# Editing a nanobody against a bacterial DUF3303 protein

The site on this bacterial DUF3303 domain-containing protein posed a problem of mixed chemistry. Aromatic and aliphatic side chains from helix and strand lay close to acidic residues and an arginine-bearing loop. A binder had to cover the nonpolar surface without leaving the polar groups short of partners. All structures and binding effects described here were computed, and none was measured in a laboratory.

Target sequence: MLYMIIERFHPHQLRTLYQRFDEKGRMLPEGVRYINSWIDENVTVCYQVMESESIEQLQEWVGRWNDLADFEIIPLITSAQAKEKVLGGK

Starting nanobody (VHH, 116 residues): QVQLVESGGGLVRTGGSLRLSCAASGSFASISVAKWYRQAPGLQREWIATISSNGAVTYASSVEGRFTGSRENEETVYLYLNNLEPEDTAVYYCEVSIHPFMPDYWGQGTQVTVSS

Predicted structure:
């Protein structure tokens, strides 16, 4: 299942993020996969797409990083699923 | 774009040794963290070692004392497999992380076969 993760960096925490990454990598739990991410031009927010077997595994991963940023987790569906939800459901 | 090549697998006898290599190439192919995994047929992929940016290595308990990870340089890491047993037979994979805001990269794997 796909999720959008919005990560709003705490002031001055990017250096710490790079240091932790250089030591331990992304620290993904089993069943969680990083797809890609994009950063705003001012380097204040990361928009990240993840695949996960459950939201609980994502929350576990967030717990490893949420001292550095505020996180919002948004479940995603495909465009085809969105069409079915809007047009096929009663 | 980053490309990974694992190599160094092969057929060895019980008690033998191999050196696996994981080499990154391409633009910005500087390895921050490398992880070694293995997967035997019909089993889940097993984490076996993590090599940090500074060269520090942590191991799964199943291989600690027999396997040694090392960093050669920014583009290449090794896994030394010593005292191999038939249960170490698997495809060995390297996963590398380059940058927090880039995908992680996987190689296609290298086969290790340990015969009695």
């Amino acid at each position: 299942m796909l999720y959008m993760i919005i990560e709003r960096f705490h002031p001055h925490q990017l250096r710490t993020l790079y240091q932790r990454f250089d030591e331990k990598g992304r620290m993904l739990p089993e069943g969680v996969r990083y797809i890609n991410s994009w950063i705003d031009e001012n380097v204040t927010v990361c928009y990240q797409v993840m695949e996960s077997e459950s939201i609980e595994q994502l929350q576990e991963w967030v717990g490893r990083w949420n001292d550095l940023a505020d996180f919002e987790i948004i479940p995603l569906i495909t465009s085809a699923q969105a069409k079915e939800k809007v047009l096929g459901g009663k | 774009q980053v490309q990974l090549v694992e190599s160094g697998g092969g057929l060895v006898r019980t008690g033998g040794s191999l050196r696996l290599s994981c080499a990154a190439s391409g633009s910005f192919a500087s390895i921050s963290v490398a992880k070694w995994y293995r997967q035997a047929p019909g089993l889940q992929r097993e984490w076996i070692a993590t090599i940090s940016s500074n060269g520090a290595v942590t191991y799964a308990s199943s291989v600690e004392g027999r396997f040694t990870g090392s960093r050669e340089n920014e583009e290449t890491v090794y896994l030394y497999l010593n005292n191999l047993e038939p249960e170490d037979t698997a495809v060995y994979y390297c996963e590398v992380s380059i940058h927090p805001f880039m995908p992680d990269y996987w190689g296609q794997g290298t086969q290790v076969t340990v015969s009695s």

Numbering runs sequentially along each chain rather than following an antibody scheme. At the start, the binder's CDR1 and CDR2 met the target from Phe21 to Gly25. Its CDR3 reached the helix residues Leu17, Tyr18 and Phe21, the strand residues Phe9, Tyr34, Ile39 and Cys46, and the loop residue Arg26. Each variant was made from the incumbent, the best design up to that point, and compared with it.

## Variant 1: p.His99Asp

In CDR3, p.His99Asp gave a large predicted gain and became the incumbent. His99 had packed against the target's Tyr18 and hydrogen-bonded to it, whereas Asp99 only grazed Tyr18, Phe21 and Arg26. Meanwhile, the binder's Phe101 gained packing on Tyr18. A short, charged side chain may have let the loop settle better, since its own contacts hardly explained the gain.

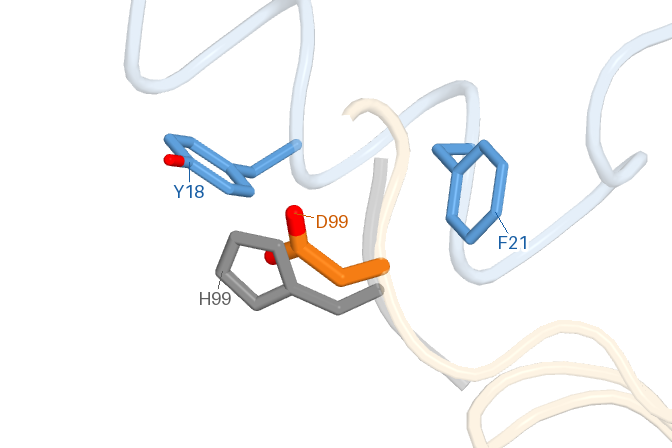
The p.His99Asp edit beside target Tyr18 and Phe21, with the old side chain in gray, the new one in orange and target residues in blue. Here and below, any dashes link polar atoms that lie close in one sampled model; only those that persist from model to model count as bonds in the text.

## Variant 2: p.Pro100Leu

The CDR3 edit p.Pro100Leu brought a predicted loss and was discarded. Leucine kept proline's packing on the target's Leu17, Tyr18 and Phe21 and its backbone hydrogen bond to Arg26. However, the binder's Ser32 lost its packing on Phe21, and Phe101 lost a backbone bond to target Ser37. Proline's ring restricts the backbone, which may have helped position the loop.

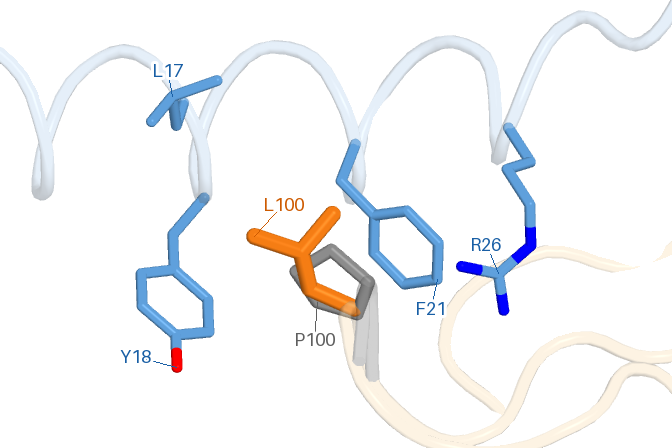
The p.Pro100Leu edit with target Leu17, Tyr18, Phe21 and Arg26.

## Variant 3: p.Pro103Ile

A predicted loss followed p.Pro103Ile, also in CDR3, so proline stayed. Both residues packed on Tyr34 in a target strand, and the contacts did not explain the difference. One possibility was that isoleucine supplied nonpolar surface without preserving the loop's shape.

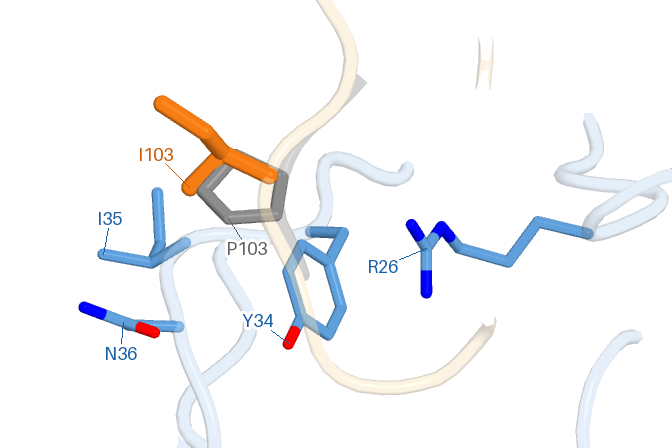
The p.Pro103Ile edit with target Arg26, Tyr34, Ile35 and Asn36.

## Variant 4: p.Asp99Met

The edit p.Asp99Met caused a large predicted loss and was dropped. Aspartate had lightly touched the target's Tyr18, Phe21 and Arg26, but with methionine the complex could not be modelled reliably. No particular contact could therefore be blamed, although a long, nonpolar side chain seemed a poor fit for this part of CDR3.

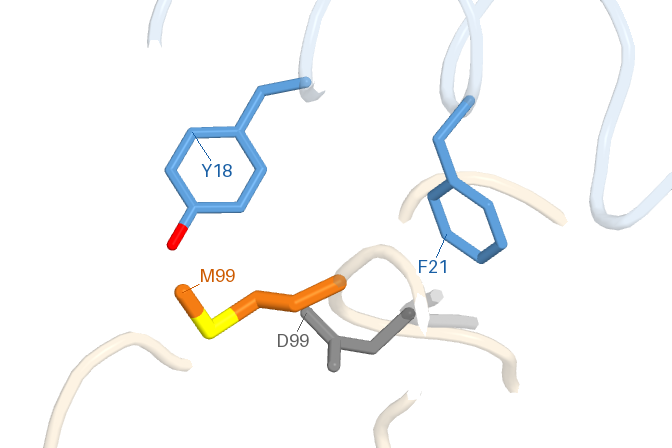
The p.Asp99Met edit near target Tyr18 and Phe21.

## Variant 5: p.Asp99Leu

With p.Asp99Leu came a predicted loss, and aspartate remained. Leu99 only brushed the target's Phe21 and Arg26. The binder's Pro103 gained packing on target Asn36, but Phe101 lost its packing on Tyr18 and its backbone bonds to Tyr34 and Ser37. Leucine resembles aspartate in shape, so the comparison suggested that polarity or charge here helped seat the nearby Phe101.

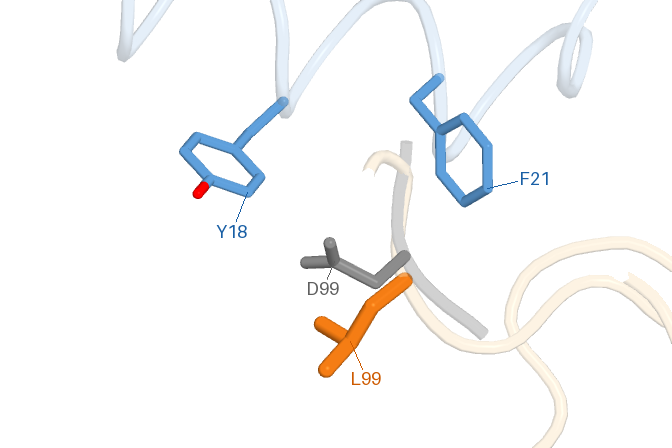
The p.Asp99Leu edit near target Tyr18 and Phe21.

## Variant 6: p.Ser53Lys

In CDR2, p.Ser53Lys produced a predicted gain and joined Asp99 in the incumbent. Serine had packed on the target's Asp22 and shared a backbone-to-backbone hydrogen bond with it. Lysine kept both and added a salt bridge to the same residue. Its long, positively charged side chain suited this acidic spot on the helix, the likely source of the gain.

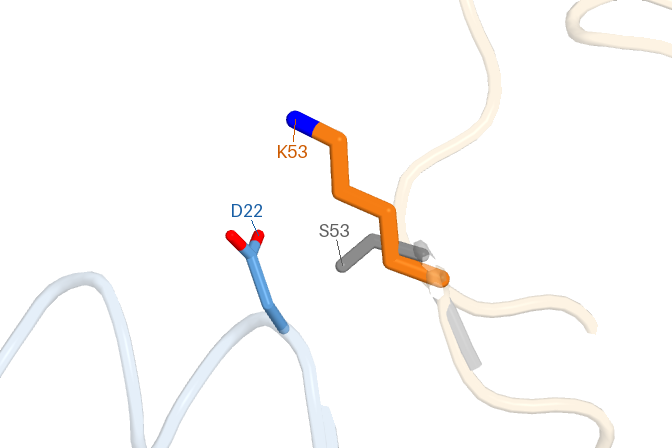
The p.Ser53Lys edit beside target Asp22.

## Variant 7: p.Ser32Val

The CDR1 edit p.Ser32Val resulted in a predicted loss and was not kept. Serine had packed on the target's Phe21 and hydrogen-bonded to Asp22. Valine packed on both but had no hydroxyl to offer. Nonpolar contact with a carboxylate was probably a poor exchange for a hydrogen bond.

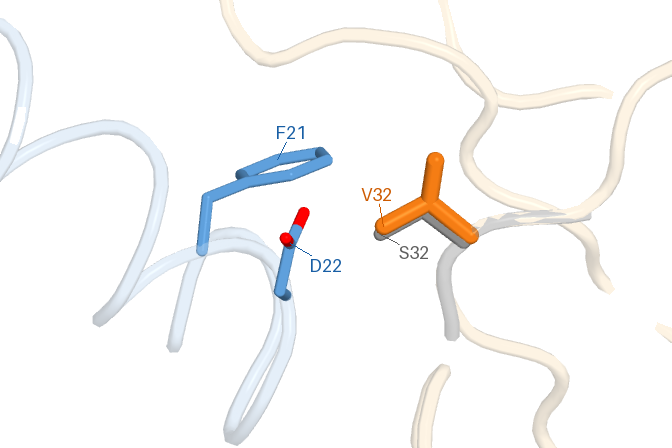
The p.Ser32Val edit with target Phe21 and Asp22.

## Variant 8: p.Pro100Leu

Applied to the incumbent carrying Lys53, p.Pro100Leu gave a large predicted loss and was rejected. Leucine again retained the packing on target Leu17, Tyr18 and Phe21 and the backbone bond to Arg26. The binder's Lys35 even gained a hydrogen bond to the backbone of target Lys24. These contacts left the loss unexplained, though proline's compact, rigid ring remained a plausible reason.

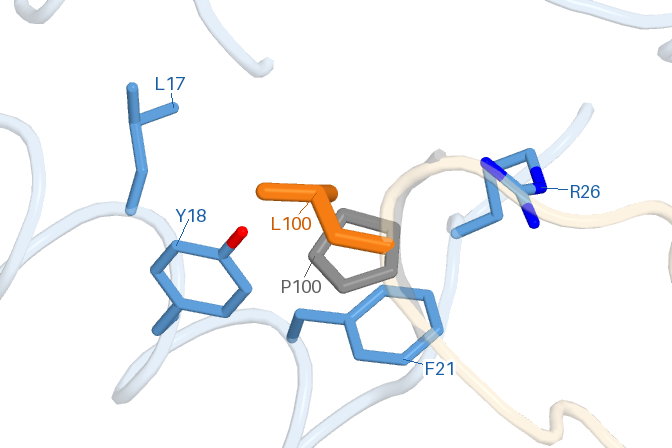
The p.Pro100Leu edit among target Leu17, Tyr18, Phe21 and Arg26.

## Variant 9: p.Lys53Tyr

A predicted loss accompanied p.Lys53Tyr, leaving lysine in place. Tyrosine preserved the backbone bond and packing with the target's Asp22, but the salt bridge disappeared. Because a bulky neutral residue could not stand in for lysine, charge appeared to matter more than size at this CDR2 position.

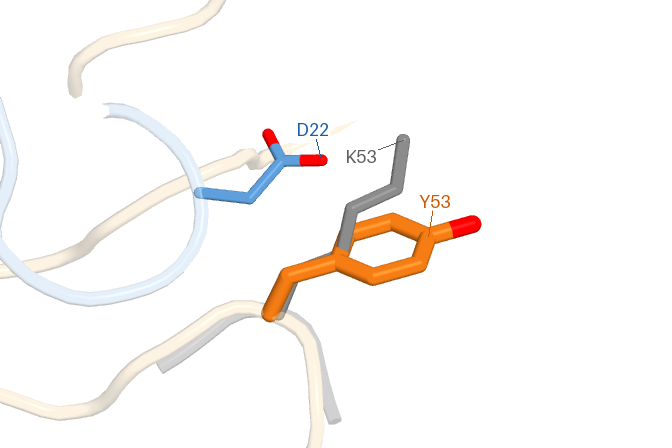
The p.Lys53Tyr edit beside target Asp22.

## Variant 10: p.Pro100Glu

The edit p.Pro100Glu led to a large predicted loss and was set aside. Proline had nestled against the target's Leu17, Tyr18 and Phe21, while the glutamate variant yielded no trustworthy bound structure. The edit removed the backbone restraint and introduced a charge where the partners had been largely nonpolar. Either change could have contributed.

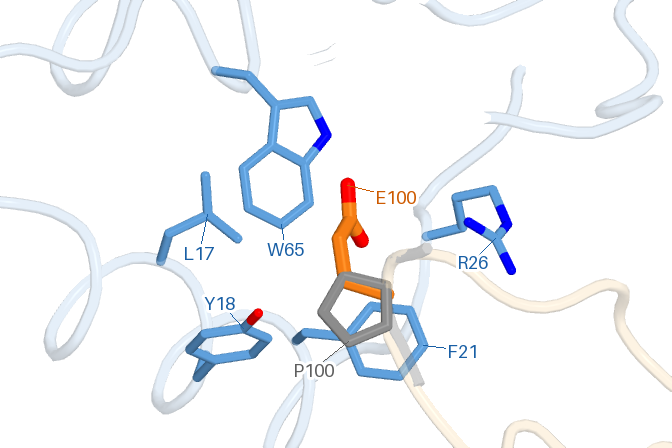
The p.Pro100Glu edit with target Leu17, Tyr18, Phe21, Arg26 and Trp65.

## Variant 11: p.Met102Phe

For p.Met102Phe in CDR3, the prediction was essentially unchanged, and the incumbent stood. Both residues hydrogen-bonded through their backbone to the target's Arg26 and Tyr34. The binder's Pro103 picked up packing on target Asn36 without evident benefit. A position that bonds through its main chain can often accept another side chain, as this one seemed to do.

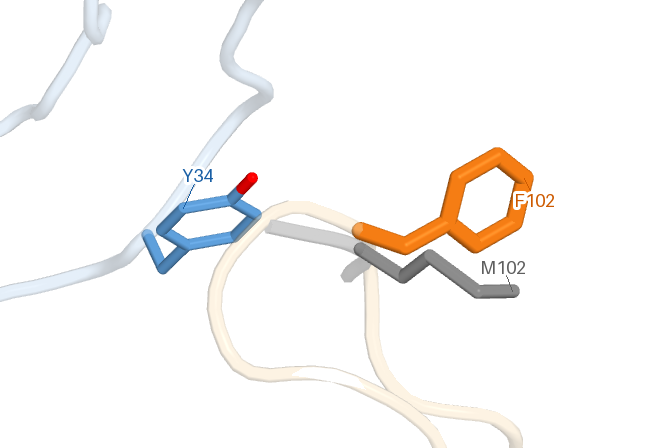
The p.Met102Phe edit near target Tyr34.

## Variant 12: p.Ser52Gly

In CDR2, p.Ser52Gly incurred a predicted loss, so serine was retained. Ser52 had packed on the target's Glu23 and hydrogen-bonded to its backbone, whereas glycine made only faint contact with Asp22 and Glu23. The binder's Met102 also lost its backbone bond to target Tyr34. Removing the side chain probably cost a small anchor against the helix.

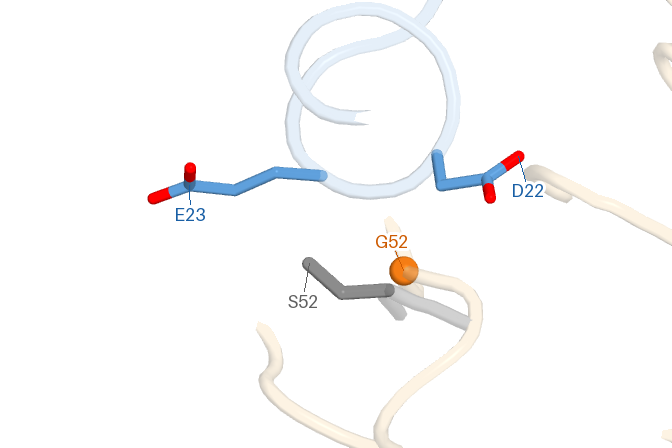
The p.Ser52Gly edit with target Asp22 and Glu23.

## Variant 13: p.Phe101Met

The CDR3 edit p.Phe101Met gave a large predicted loss and was abandoned. Phenylalanine had packed on the target's Phe9, Tyr18, Ile39 and Cys46, with backbone bonds to Tyr34 and Ser37. Methionine retained only the packing on Ile39 and Cys46. The binder's Met102 also lost its bond to Tyr34, although Lys35 gained one to the backbone of target Lys24.

The broad aromatic ring apparently bridged helix and strands while holding the loop's backbone in place. A slender, flexible chain seemed unable to do the same.

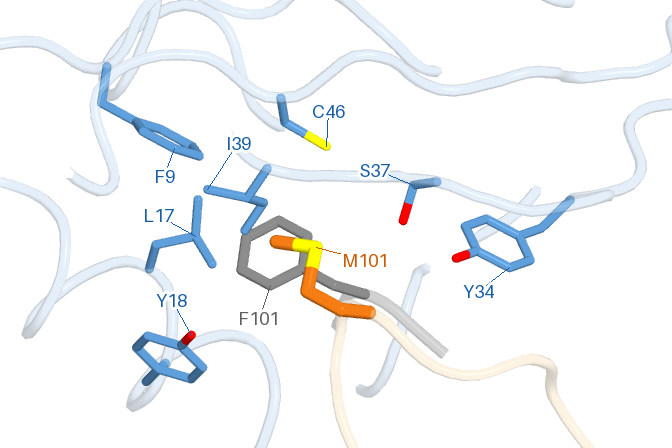
The p.Phe101Met edit with target Phe9, Leu17, Tyr18, Tyr34, Ser37, Ile39 and Cys46.

## Variant 14: p.Ser32Lys

With p.Ser32Lys, the outcome was a predicted loss, and serine stayed in CDR1. Lysine packed on the target's Phe21 and Asp22, but it lost serine's hydrogen bond to Asp22 and formed no salt bridge. Opposite charges need suitable geometry to pair, and this position may have been too close for so long a side chain.

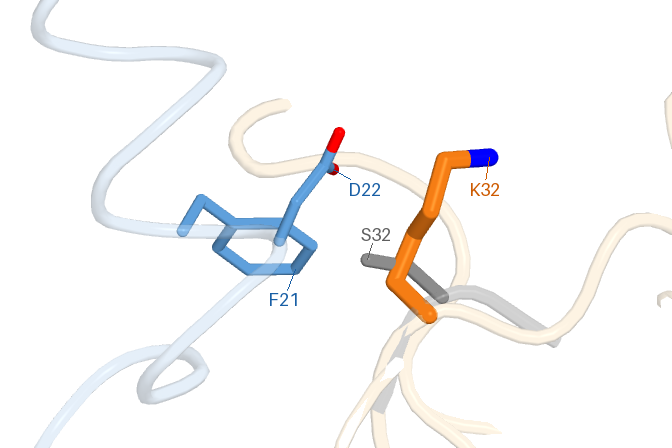
The p.Ser32Lys edit with target Phe21 and Asp22.

## Variant 15: p.Asp99Ile

A large predicted loss came with p.Asp99Ile, which was not carried forward. Aspartate's light contacts with target Tyr18, Phe21 and Arg26 gave way to a complex with no dependable binding arrangement. Together with methionine and leucine, isoleucine suggested that this CDR3 position disfavored aliphatic side chains, despite the aromatic surface nearby.

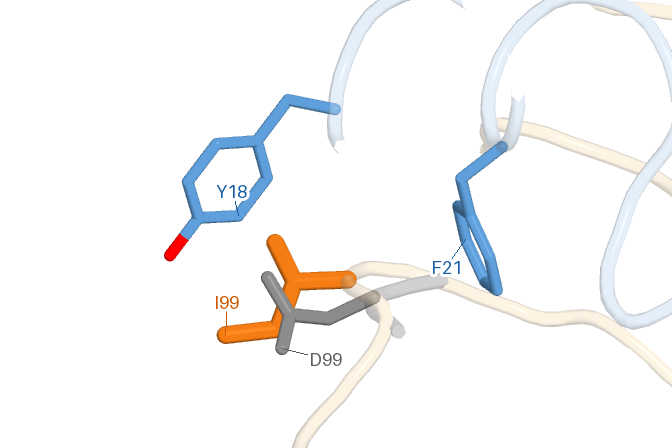
The p.Asp99Ile edit near target Tyr18 and Phe21.

## Variant 16: p.Ser97Leu

In CDR3, p.Ser97Leu yielded a predicted gain and entered the incumbent alongside Lys53 and Asp99. Serine had packed on the target's Phe21, and leucine extended that contact to Gly25. The binder's Pro103 also gained packing on target Asn36. Glycine leaves room beside it, and the larger nonpolar side chain plausibly filled space where the target's helix gave way to its loop.

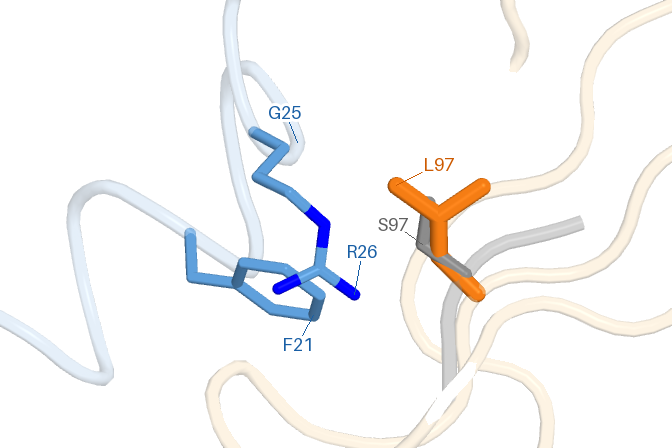
The p.Ser97Leu edit with target Phe21, Gly25 and Arg26.

## Variant 17: p.Lys53Glu

The charge reversal p.Lys53Glu produced a predicted loss, and lysine was kept. The backbone bond and packing with target Asp22 survived, but the salt bridge was replaced by a close approach of negative charges. The binder's Pro103 also lost its packing on target Tyr34. The result supported the inference that this position benefited from positive charge.

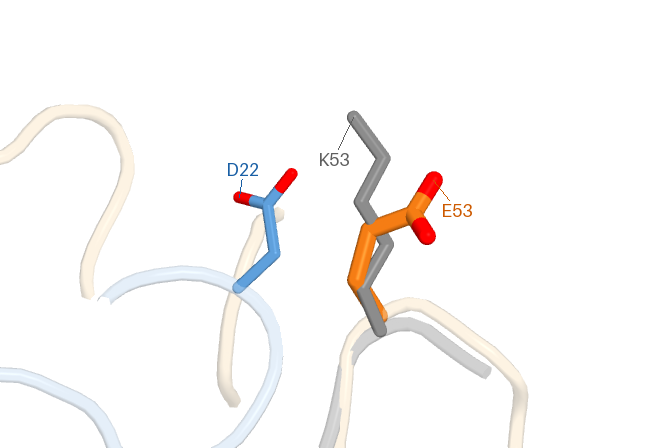
The p.Lys53Glu edit beside target Asp22.

## Variant 18: p.Ser32Gly

The edit p.Ser32Gly registered a predicted loss and was discarded. Glycine made no persistent contact with the target, giving up both the packing on Phe21 and the hydrogen bond to Asp22. Valine, lysine and glycine differed widely, yet all lost that bond, pointing to serine's hydroxyl as the useful feature.

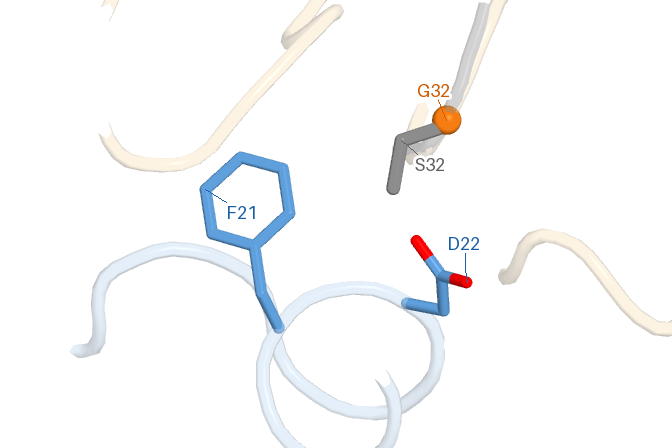
The p.Ser32Gly edit with target Phe21 and Asp22.

## Variant 19: p.Met102Phe

On the incumbent carrying Leu97, p.Met102Phe made no appreciable predicted difference, and methionine remained. The backbone bonds to target Arg26 and Tyr34 persisted, while the binder's Pro103 lost its packing on Tyr34. Again, the main chain at position 102 appeared to matter more than the choice between these side chains.

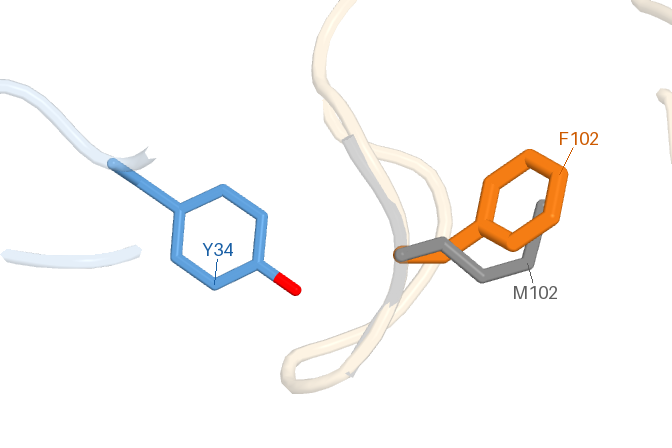
The p.Met102Phe edit beside target Tyr34.

## The final design

The best design overall was variant 16, carrying p.Ser53Lys/p.Ser97Leu/p.His99Asp. It showed a large predicted gain over the starting nanobody, and its interface was modelled with confidence.

Final sequence: QVQLVESGGGLVRTGGSLRLSCAASGSFASISVAKWYRQAPGLQREWIATISKNGAVTYASSVEGRFTGSRENEETVYLYLNNLEPEDTAVYYCEVLIDPFMPDYWGQGTQVTVSS

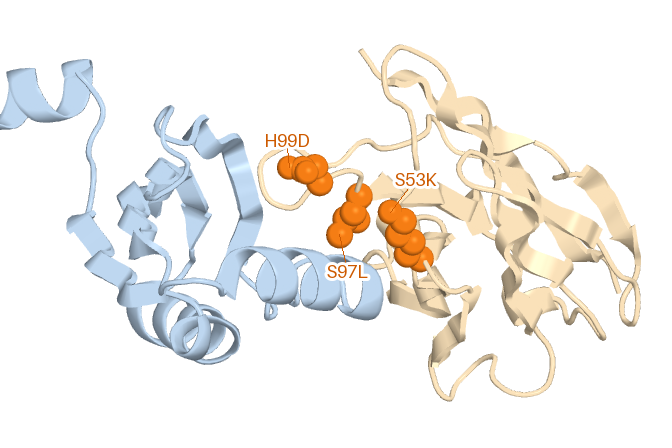
The whole final complex, with the target in pale blue, the binder in pale orange and the side chains that differ from the start as orange spheres.

## What this target wants from a binder

The predictions favored a nonpolar CDR3 core with a well-positioned backbone. The binder's aromatic Phe101 packed against target Phe9, Leu17, Tyr18, Ile39 and Cys46, while compact Pro100 covered Leu17, Tyr18 and Phe21. Leu97 reached Phe21 and Gly25, and Pro103 rested on Tyr34 and Asn36. Position 102 bonded through its backbone and accepted methionine or phenylalanine. Aspartate was preferred at 99, perhaps for its influence on the loop, since it scarcely contacted the target.

Around that core, the predictions favored precisely placed polar groups. Target Asp22 was best served by a small hydroxyl at binder position 32 and a positive side chain at 53, with Ser52 against the neighboring Glu23. The binder's Asp104 formed a salt bridge with target Arg26, and Val33 packed on Asp22 and Gly25, although neither binder position was varied.

The predictions argued against aliphatic residues at 99, replacing either proline, and exchanging the ring at 101 for a flexible chain. They also disfavored removing the hydroxyl at 32, the side chain at 52 or the positive charge at 53.